The target was a DUF732 domain-containing protein from Mycobacteriaceae, and the binder was a nanobody. Every structure and every outcome below was computed; no binding was measured in an assay. Residues are numbered sequentially along each chain. Each variant was built on the best design so far, which at first was the starting design.

Target sequence: MFSRLTTASAIVAAALGSTLALSTGTATASPAQDEQFANILTQLDIPHESPEQAATLGNHICRLLAENGAAGPNPVPVVRGVVTTLTNGGLEKGQAVQVMRASAAIYCPQFGSVMGR
Starting binder sequence: QVQLVESGGGLVQPRGSLRLSCAASGFISSFYIMSWYRQAPGKEREMVSTINGSGSSTNYSDSVKGRFTISRDNAKNTVYLHMNSLKPEDTAVYYCNAKFSKRSPWGQGTQVTVSS

Co-folded model of the target and the binder:
């Protein structure tokens, strides 16, 4: 009787959260995502005042990517231009690349694929 | 690179008022902690006032508290120092400073002279 329904096996298959977890891939700007981004800034040694302020950087980077055509036919110059803008603003190159990648991953995942190269 | 340009300095009578401006060019000036410093002849450069990136937190040296007000307009990337009740001891070159990450650029300064 115990394991009956363990067949809930079903569960084994479906629920494995496979999916549930992935709904997490949403790119919505939420307080939790702002905290995640702020933690990344901390790891990158980029000063910030709060998760809300940190999020303004991430959203600004996403806007630069979108407005300069990162979704268009030639995204490489756009991505390089954003990195240059960030380094001109005081970041080291490594900080700039990583914060741009984090911004895309959290706030504008449609640009995630162009970050790799 | 961030560039800072001060303006608004000049000659003013005691008890007069003056507004200094610091225009920041560059990417994310709203992240910069912005400060005013001053250096009088023969003295060390000293902090006058500071403001955080959002403008929500300000600090003042004791010598200017109650007379000077720092503010910022992030839409214009500009920081202000409203100086009231000016005294001869406020005579100095006033410098704008921005701090973000590993960079801390300075402006070239603007002269304020308070004379009788």
């Amino acid at each position: 009787m115990f394991s009956r329904l363990t067949t809930a096996s079903a569960i084994v298959a479906a629920a494995l959260g496979s999916t549930l977890a992935l709904s997490t891939g949403t790119a919505t700007a939420s307080p939790a995502q702002d905290e995640q981004f702020a933690n990344i800034l901390t790891q990158l040694d980029i000063p910030h005042e709060s998760p809300e302020q940190a999020a303004t950087l991430g959203n600004h980077i996403c806007r630069l990517l979108a407005e300069n055509g990162a979704a268009g036919p030639n995204p490489v110059p756009v991505v390089r231009g954003v990195v240059t803008t960030l380094t001109n603003g005081g970041l080291e190159k490594g900080q700039a690349v990583q914060v741009m990648r984090a911004s895309a991953a959290i706030y504008c995942p449609q640009f995630g694929s162009v970050m790799g190269r | 690179q961030v560039q800072l340009v001060e303006s608004g300095g000049g000659l003013v009578q005691p008890r007069g008022s003056l507004r200094l401006s610091c225009a920041a060019s560059g990417f994310i000036s709203s992240f910069y902690i912005m400060s005013w410093y001053r250096q009088a002849p023969g003295k060390e450069r000293e902090m006058v006032s500071t403001i955080n990136g959002s403008g929500s937190s300000t600090n003042y040296s004791d010598s200017v508290k109650g007379r000077f007000t720092i503010s910022r307009d992030n839409a214009k990337n500009t920081v202000y120092l409203h100086m009231n009740s000016l005294k001869p001891e406020d005579t100095a070159v006033y410098y704008c400073n921005a701090k973000f990450s590993k960079r801390s650029p300075w402006g070239q300064g603007t002269q304020v002279t308070v004379s009788s």

**Variant 1: F31V**

The first swap replaced Phe31, in the binder's CDR1, with valine. Phe31 had lain against the target's His48, Gln53 and Leu57. Should F31V be adopted, the target is predicted to be held far more weakly, so Phe31 was kept. The model found no reliable placement for Val31 at the interface. Valine is smaller and has no aromatic ring, so it probably could not cover the same surface.

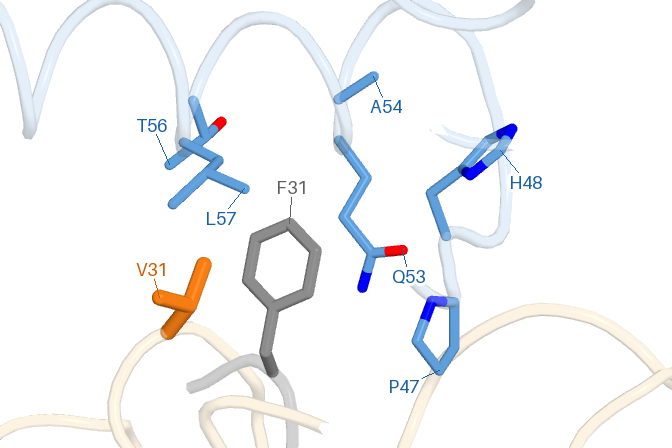
Close-up of F31V, with the old side chain in gray, the new one in orange and the target's residues, including His48, Gln53 and Leu57, in blue. Each close-up shows one of several predicted models, with close polar atoms joined by dashes; some don't hold up in repeat predictions, and the text doesn't count them.

**Variant 2: R103N**

Arg103, in the binder's CDR3, had used its side chain to hydrogen-bond to the backbone of the target's Thr87, and it also rested on the target's Gly90. The swap put asparagine there. The likely effect of R103N is that binding gets much weaker, according to the prediction, and Arg103 stayed. No dependable pose was obtained for Asn103. Asparagine is much shorter than arginine, which may have left it unable to make either contact.

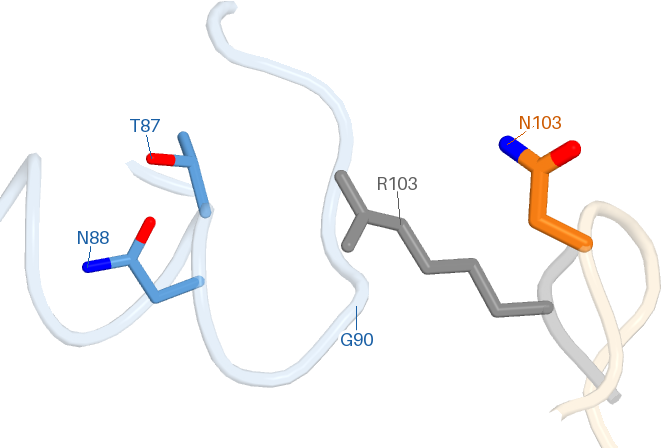
Close-up of R103N, with the variant laid onto the earlier design's pose, near the target's Thr87, Asn88 and Gly90.

**Variant 3: Y32W with G53Y**

Two swaps were made together. Tyr32, in CDR1, had hydrogen-bonded through its side chain to the backbone of the target's Gly89. Gly53, in CDR2, had hydrogen-bonded through its own backbone to the target's Glu49. Effect on affinity, Y32W with G53Y: predicted to be strongly detrimental. Neither swap was carried forward. Neither new residue could be placed with confidence. Both are bulkier than what they replaced, so crowding is possible, but the pair does not show which swap did the harm.

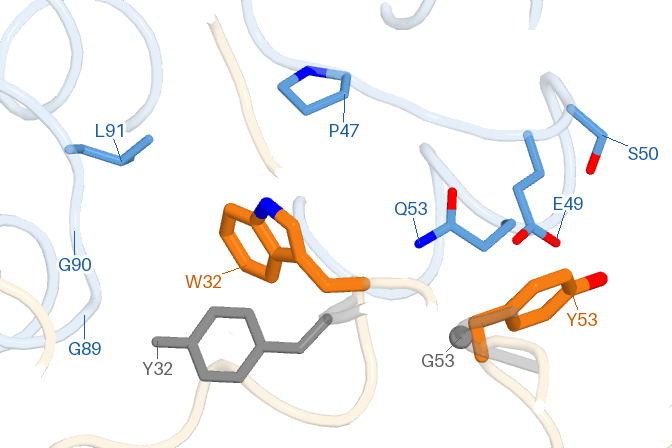
Close-up of Y32W and G53Y, with target residues including Glu49, Gln53, Gly89 and Gly90.

**Variant 4: R103Y**

This variant returned to position 103, where Arg103 still made its side-chain hydrogen bond to the backbone of the target's Thr87 and its contact with Gly90. The swap was to tyrosine. In the presence of R103Y, binding to the target appears enhanced in the prediction, and the variant became the best design so far. Tyr103 gave up the bond to Thr87 but lay against the target's Gly89 and Gly90, while the binder's Val2 lost its contact with Gly89. An aromatic ring may simply suit this open glycine surface better than a charged chain.

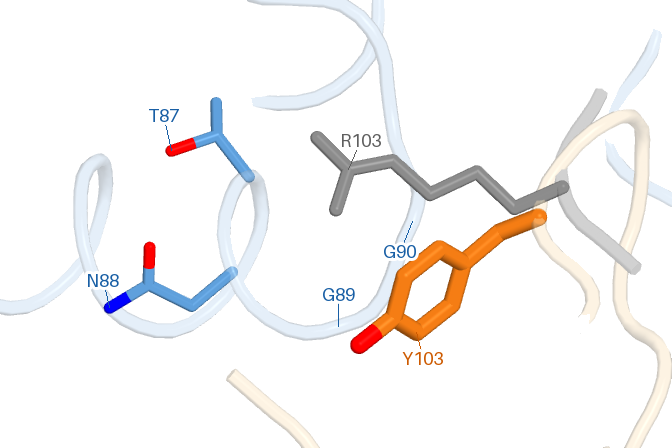
Close-up of R103Y, with the target's Thr87, Asn88, Gly89 and Gly90.

**Variant 5: Y32F**

Here Tyr32 alone was changed, to phenylalanine, which keeps the ring and drops the hydroxyl. Tyr32 had hydrogen-bonded to the backbone of the target's Gly89. With Y32F, this binder is predicted to grip the target worse, and Tyr32 was retained. Phe32 made only marginal contact with Gly89. The lost hydrogen bond is the likely reason, since the hydroxyl is the only group that differs.

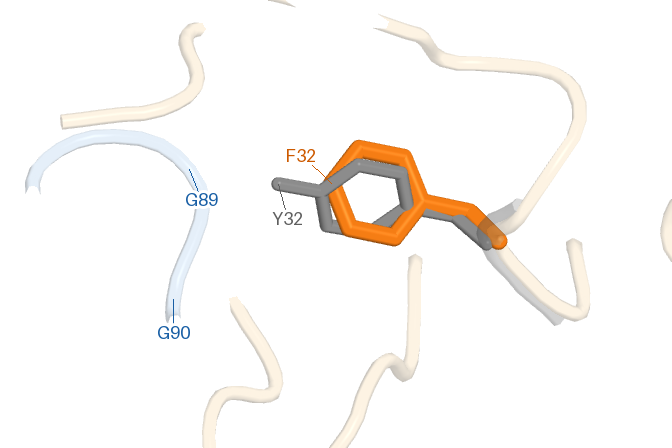
Close-up of Y32F, with the target's Gly89 and Gly90.

**Variant 6: F100P**

Phe100, in CDR3, had been in contact with four target residues: Ile46, Pro47, Gly90 and Leu91. The swap introduced proline. F100P: a far worse binder, by prediction, and Phe100 remained. The model gave no trustworthy position for Pro100. Proline is smaller and lacks the aromatic ring, so it probably could not fill the space among these mostly nonpolar residues.

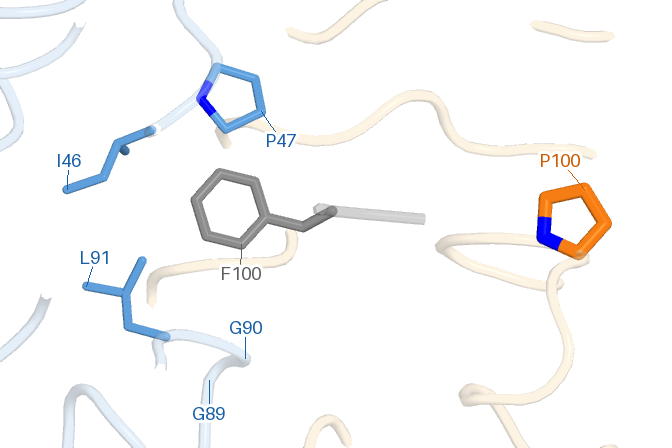
Close-up of F100P, with the variant laid onto the earlier design's pose, near the target's Ile46, Pro47, Gly90 and Leu91.

**Variant 7: Y32T**

Tyr32 was tested again, this time as threonine, which has a hydroxyl but no ring. The residue at stake was still the one bonded to the backbone of the target's Gly89. Should Y32T be adopted, the target is expected to be held far more weakly; the best design so far was unchanged. Thr32 had no reliable pose. Its hydroxyl sits on a much shorter side chain, which may not have reached Gly89.

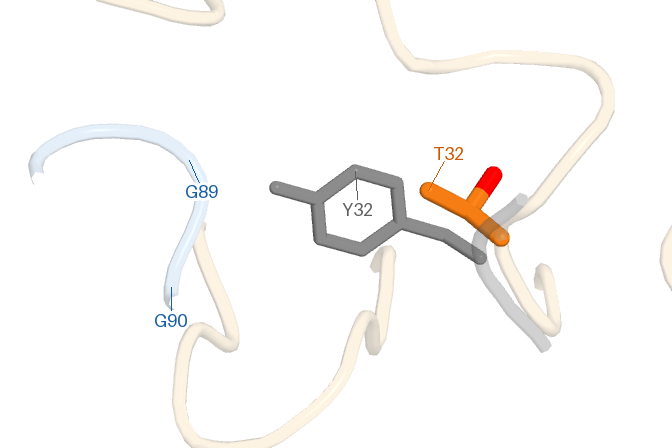
Close-up of Y32T, with the target's Gly89 and Gly90.

**Variant 8: I28V with N52G**

This pair trimmed two side chains. Ile28, in CDR1, had touched the target's His60, and Asn52, in CDR2, had lain against the target's Glu49. The likely effect of I28V with N52G is that binding gets much weaker, again as a prediction, and both original residues were kept. Neither replacement settled into a dependable position. Valine is slightly smaller than isoleucine, and glycine has no side chain to offer Glu49, but the two effects cannot be separated.

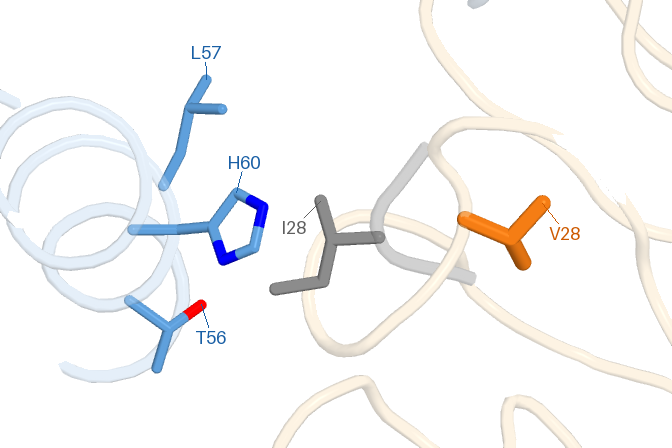
Close-up of I28V, with the target's Thr56, Leu57 and His60.

**Variant 9: G53S with K102R**

Gly53 had contributed only a backbone hydrogen bond to the target's Glu49, and Lys102, in CDR3, had made no steady contact with the target. They became serine and arginine. Effect on affinity, G53S with K102R: predicted to be beneficial. Both swaps were carried forward. Ser53 kept the backbone bond and added side-chain hydrogen bonds to the target's Glu49 and Gln53. Arg102 still made no steady contact, while the binder's Ile28 now touched Gly89. The polar serine is a plausible source of the gain, though this variant alone could not prove it.

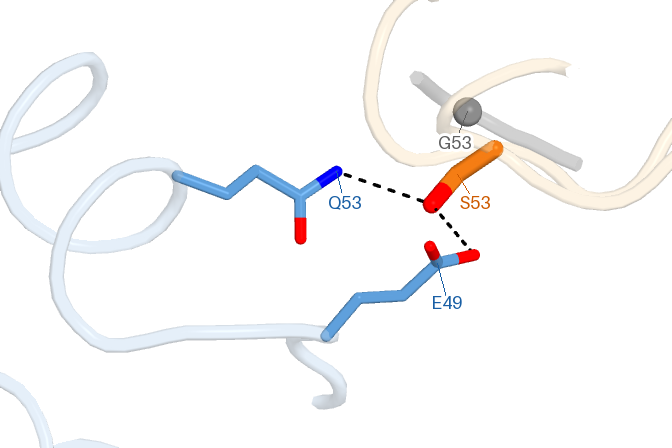
Close-up of G53S, with the target's Glu49 and Gln53.

**Variant 10: Y103R**

This swap restored the arginine of the starting design in the new background. Tyr103 had been resting on the target's Gly89 and Gly90. In the presence of Y103R, binding to the target appears greatly diminished in the prediction, and Tyr103 stayed. Arg103 was not placed reliably. The result agrees with the earlier preference for an aromatic side chain beside these glycines.

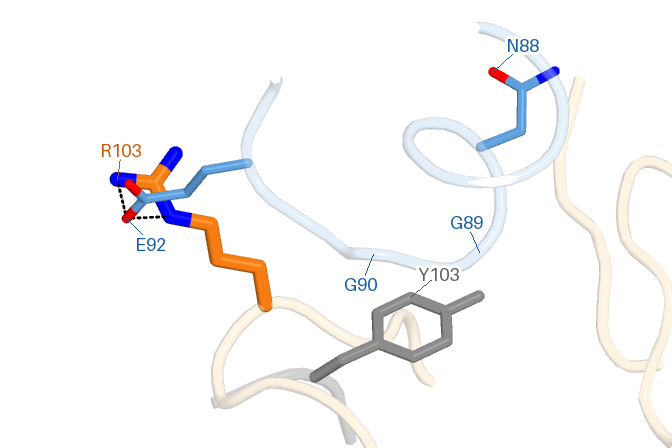
Close-up of Y103R, with the target's Asn88, Gly89, Gly90 and Glu92.

**Variant 11: F27L with S30F**

Phe27, in CDR1, had been packed among the target's Leu57, His60, Leu64, Thr85 and Leu86, while Ser30 had made only slight contact with the target's Gln53. They became leucine and phenylalanine. With F27L and S30F, this binder is expected to grip the target far worse, so neither was adopted. No credible pose emerged for either residue. Leucine lacks the ring that filled the pocket, and phenylalanine adds bulk at position 30; either could be to blame.

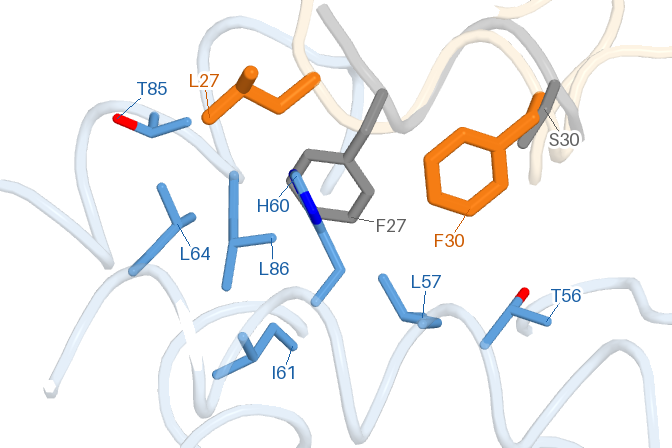
Close-up of F27L and S30F, with target residues including Leu57, His60, Leu64, Thr85 and Leu86.

**Variant 12: F27M with Y32S**

Phe27, with the same five target contacts, was changed to methionine, and Tyr32, still bonded to the backbone of the target's Gly89, to serine. F27M with Y32S: predicted to be a far worse binder, and both aromatic residues were kept. Again, neither new side chain found a dependable place. Both swaps removed a ring, and serine is also much shorter than tyrosine, but their shares of the loss remain unknown.

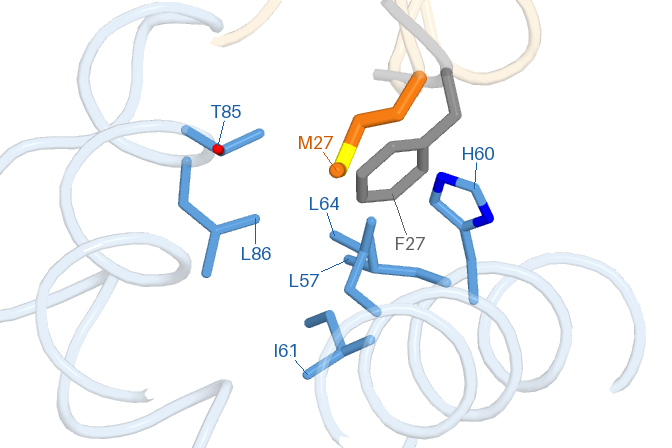
Close-up of F27M, with target residues including Leu57, His60, Leu64, Thr85 and Leu86.

**Variant 13: I28L**

Ile28 had been touching the target's Gly89. The swap to leucine kept the side chain nonpolar and the same size, changing only its branching. Should I28L be adopted, the target is predicted to be held more tightly, and Leu28 joined the best design so far. It kept the contact with Gly89 and added one with the target's Leu86. That extra nonpolar contact may explain the gain.

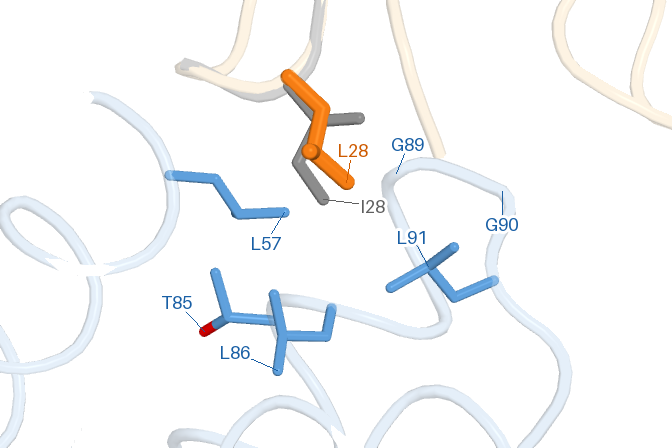
Close-up of I28L, with target residues including Thr85, Leu86 and Gly89.

**Variant 14: S53G**

This variant took Ser53 back to glycine and left Arg102 in place. Ser53 had held the target's Glu49 through its backbone, and both Glu49 and Gln53 through its side chain. The likely effect of S53G is that binding gets much weaker, by prediction, and Ser53 was kept. Gly53 retained only the backbone bond, and the binder's Leu28 lost its contact with Leu86. The missing side-chain hydrogen bonds are the likeliest reason, which supports serine's role in the earlier paired gain.

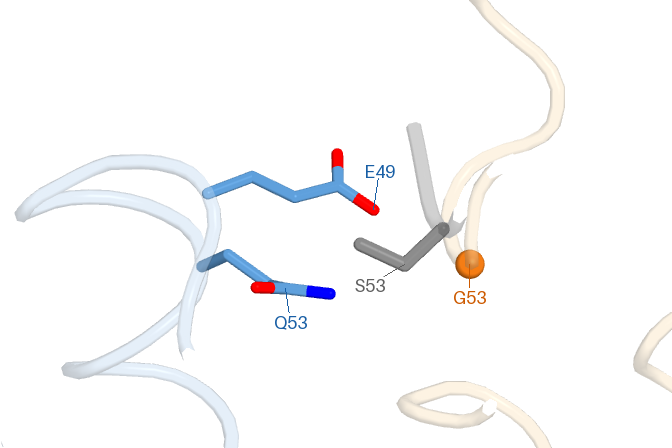
Close-up of S53G, with the target's Glu49 and Gln53.

**Variant 15: Y32F**

The earlier phenylalanine swap was repeated in the improved background, where Tyr32 still bonded to the backbone of the target's Gly89. Effect on affinity, Y32F: predicted to be strongly detrimental, and Tyr32 stayed. This time Phe32 had no reliable pose at all. Loss of the hydroxyl again fits the direction of the change, but the contacts do not explain why the penalty was larger than before.

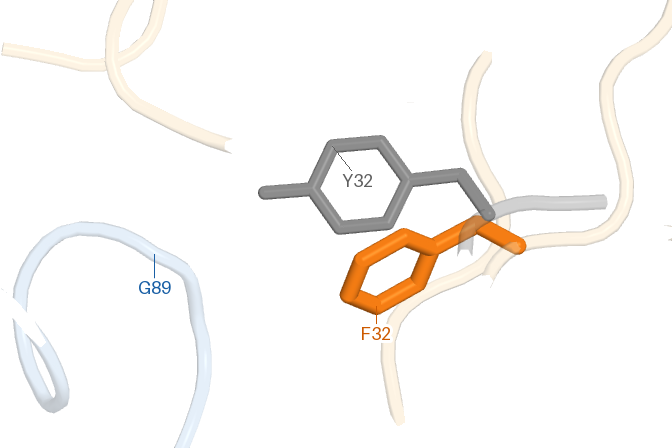
Close-up of Y32F, with the variant laid onto the earlier design's pose, near the target's Gly89.

**Variant 16: S101G**

Ser101, in CDR3, had lain against the target's Pro47, and glycine removed its side chain. In the presence of S101G, binding to the target appears about unaffected in the prediction, and Ser101 was kept. Gly101 had little contact with Pro47. Elsewhere, the binder's Phe27 gained the target's Ile61 and Leu28 lost Leu86. The contact with Pro47 therefore seems to matter little.

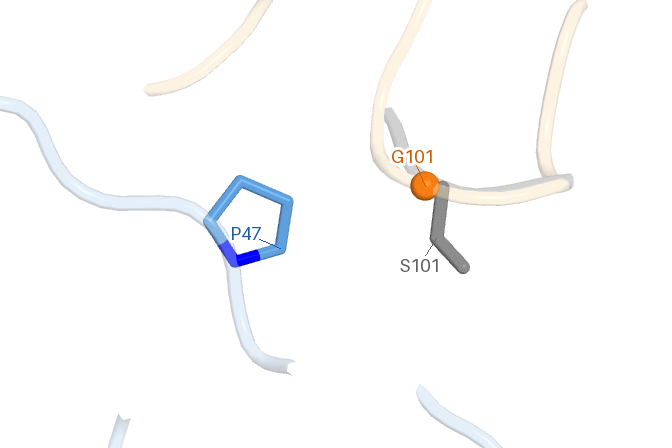
Close-up of S101G, with the target's Pro47.

**The final design**

The best design overall carried I28L, G53S, K102R and R103Y, and was predicted to bind far better than the starting design. In its final model, Arg102 formed a salt bridge with the target's Glu92, although K102R was never tested alone.

Final binder sequence: QVQLVESGGGLVQPRGSLRLSCAASGFLSSFYIMSWYRQAPGKEREMVSTINSSGSSTNYSDSVKGRFTISRDNAKNTVYLHMNSLKPEDTAVYYCNAKFSRYSPWGQGTQVTVSS

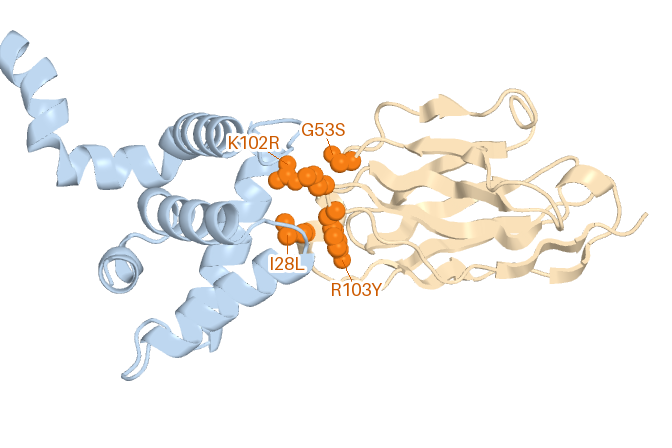
The whole final complex, with the target in pale blue, the binder in pale orange and the side chains that differ from the start as orange spheres.

**What this target wants from a binder**

The predictions favor aromatic side chains at several binder positions. Phe31 and Phe100 each lost badly when replaced alone, by valine and proline. Phe27, set among the target's Leu57, His60, Leu64, Thr85 and Leu86, probably belongs with them, but it was only ever changed alongside another residue.

Position 32 favors tyrosine, which supplies both a ring and a hydroxyl for the backbone of the target's Gly89. Phenylalanine and threonine, each lacking one of these, were both predicted to be worse. Position 103 favors tyrosine over arginine, beside Gly89 and Gly90, and asparagine did poorly there.

Position 53 favors a small polar residue: serine reached the target's Glu49 and Gln53, and glycine fell well short of it. Tyrosine there failed only in company with Y32W, so its own effect is unsettled. Position 28 favors leucine over isoleucine. Valine there, and glycine at position 52, were tried only together, so the case for keeping Asn52 near Glu49 is suggestive. An arginine at 102 may help by pairing with Glu92, but that is unproven. Position 101 appears tolerant.

What to avoid, on these predictions, is shrinking the aromatic residues at 31, 32 and 100, removing the hydroxyl of Tyr32, or stripping the side chain from Ser53.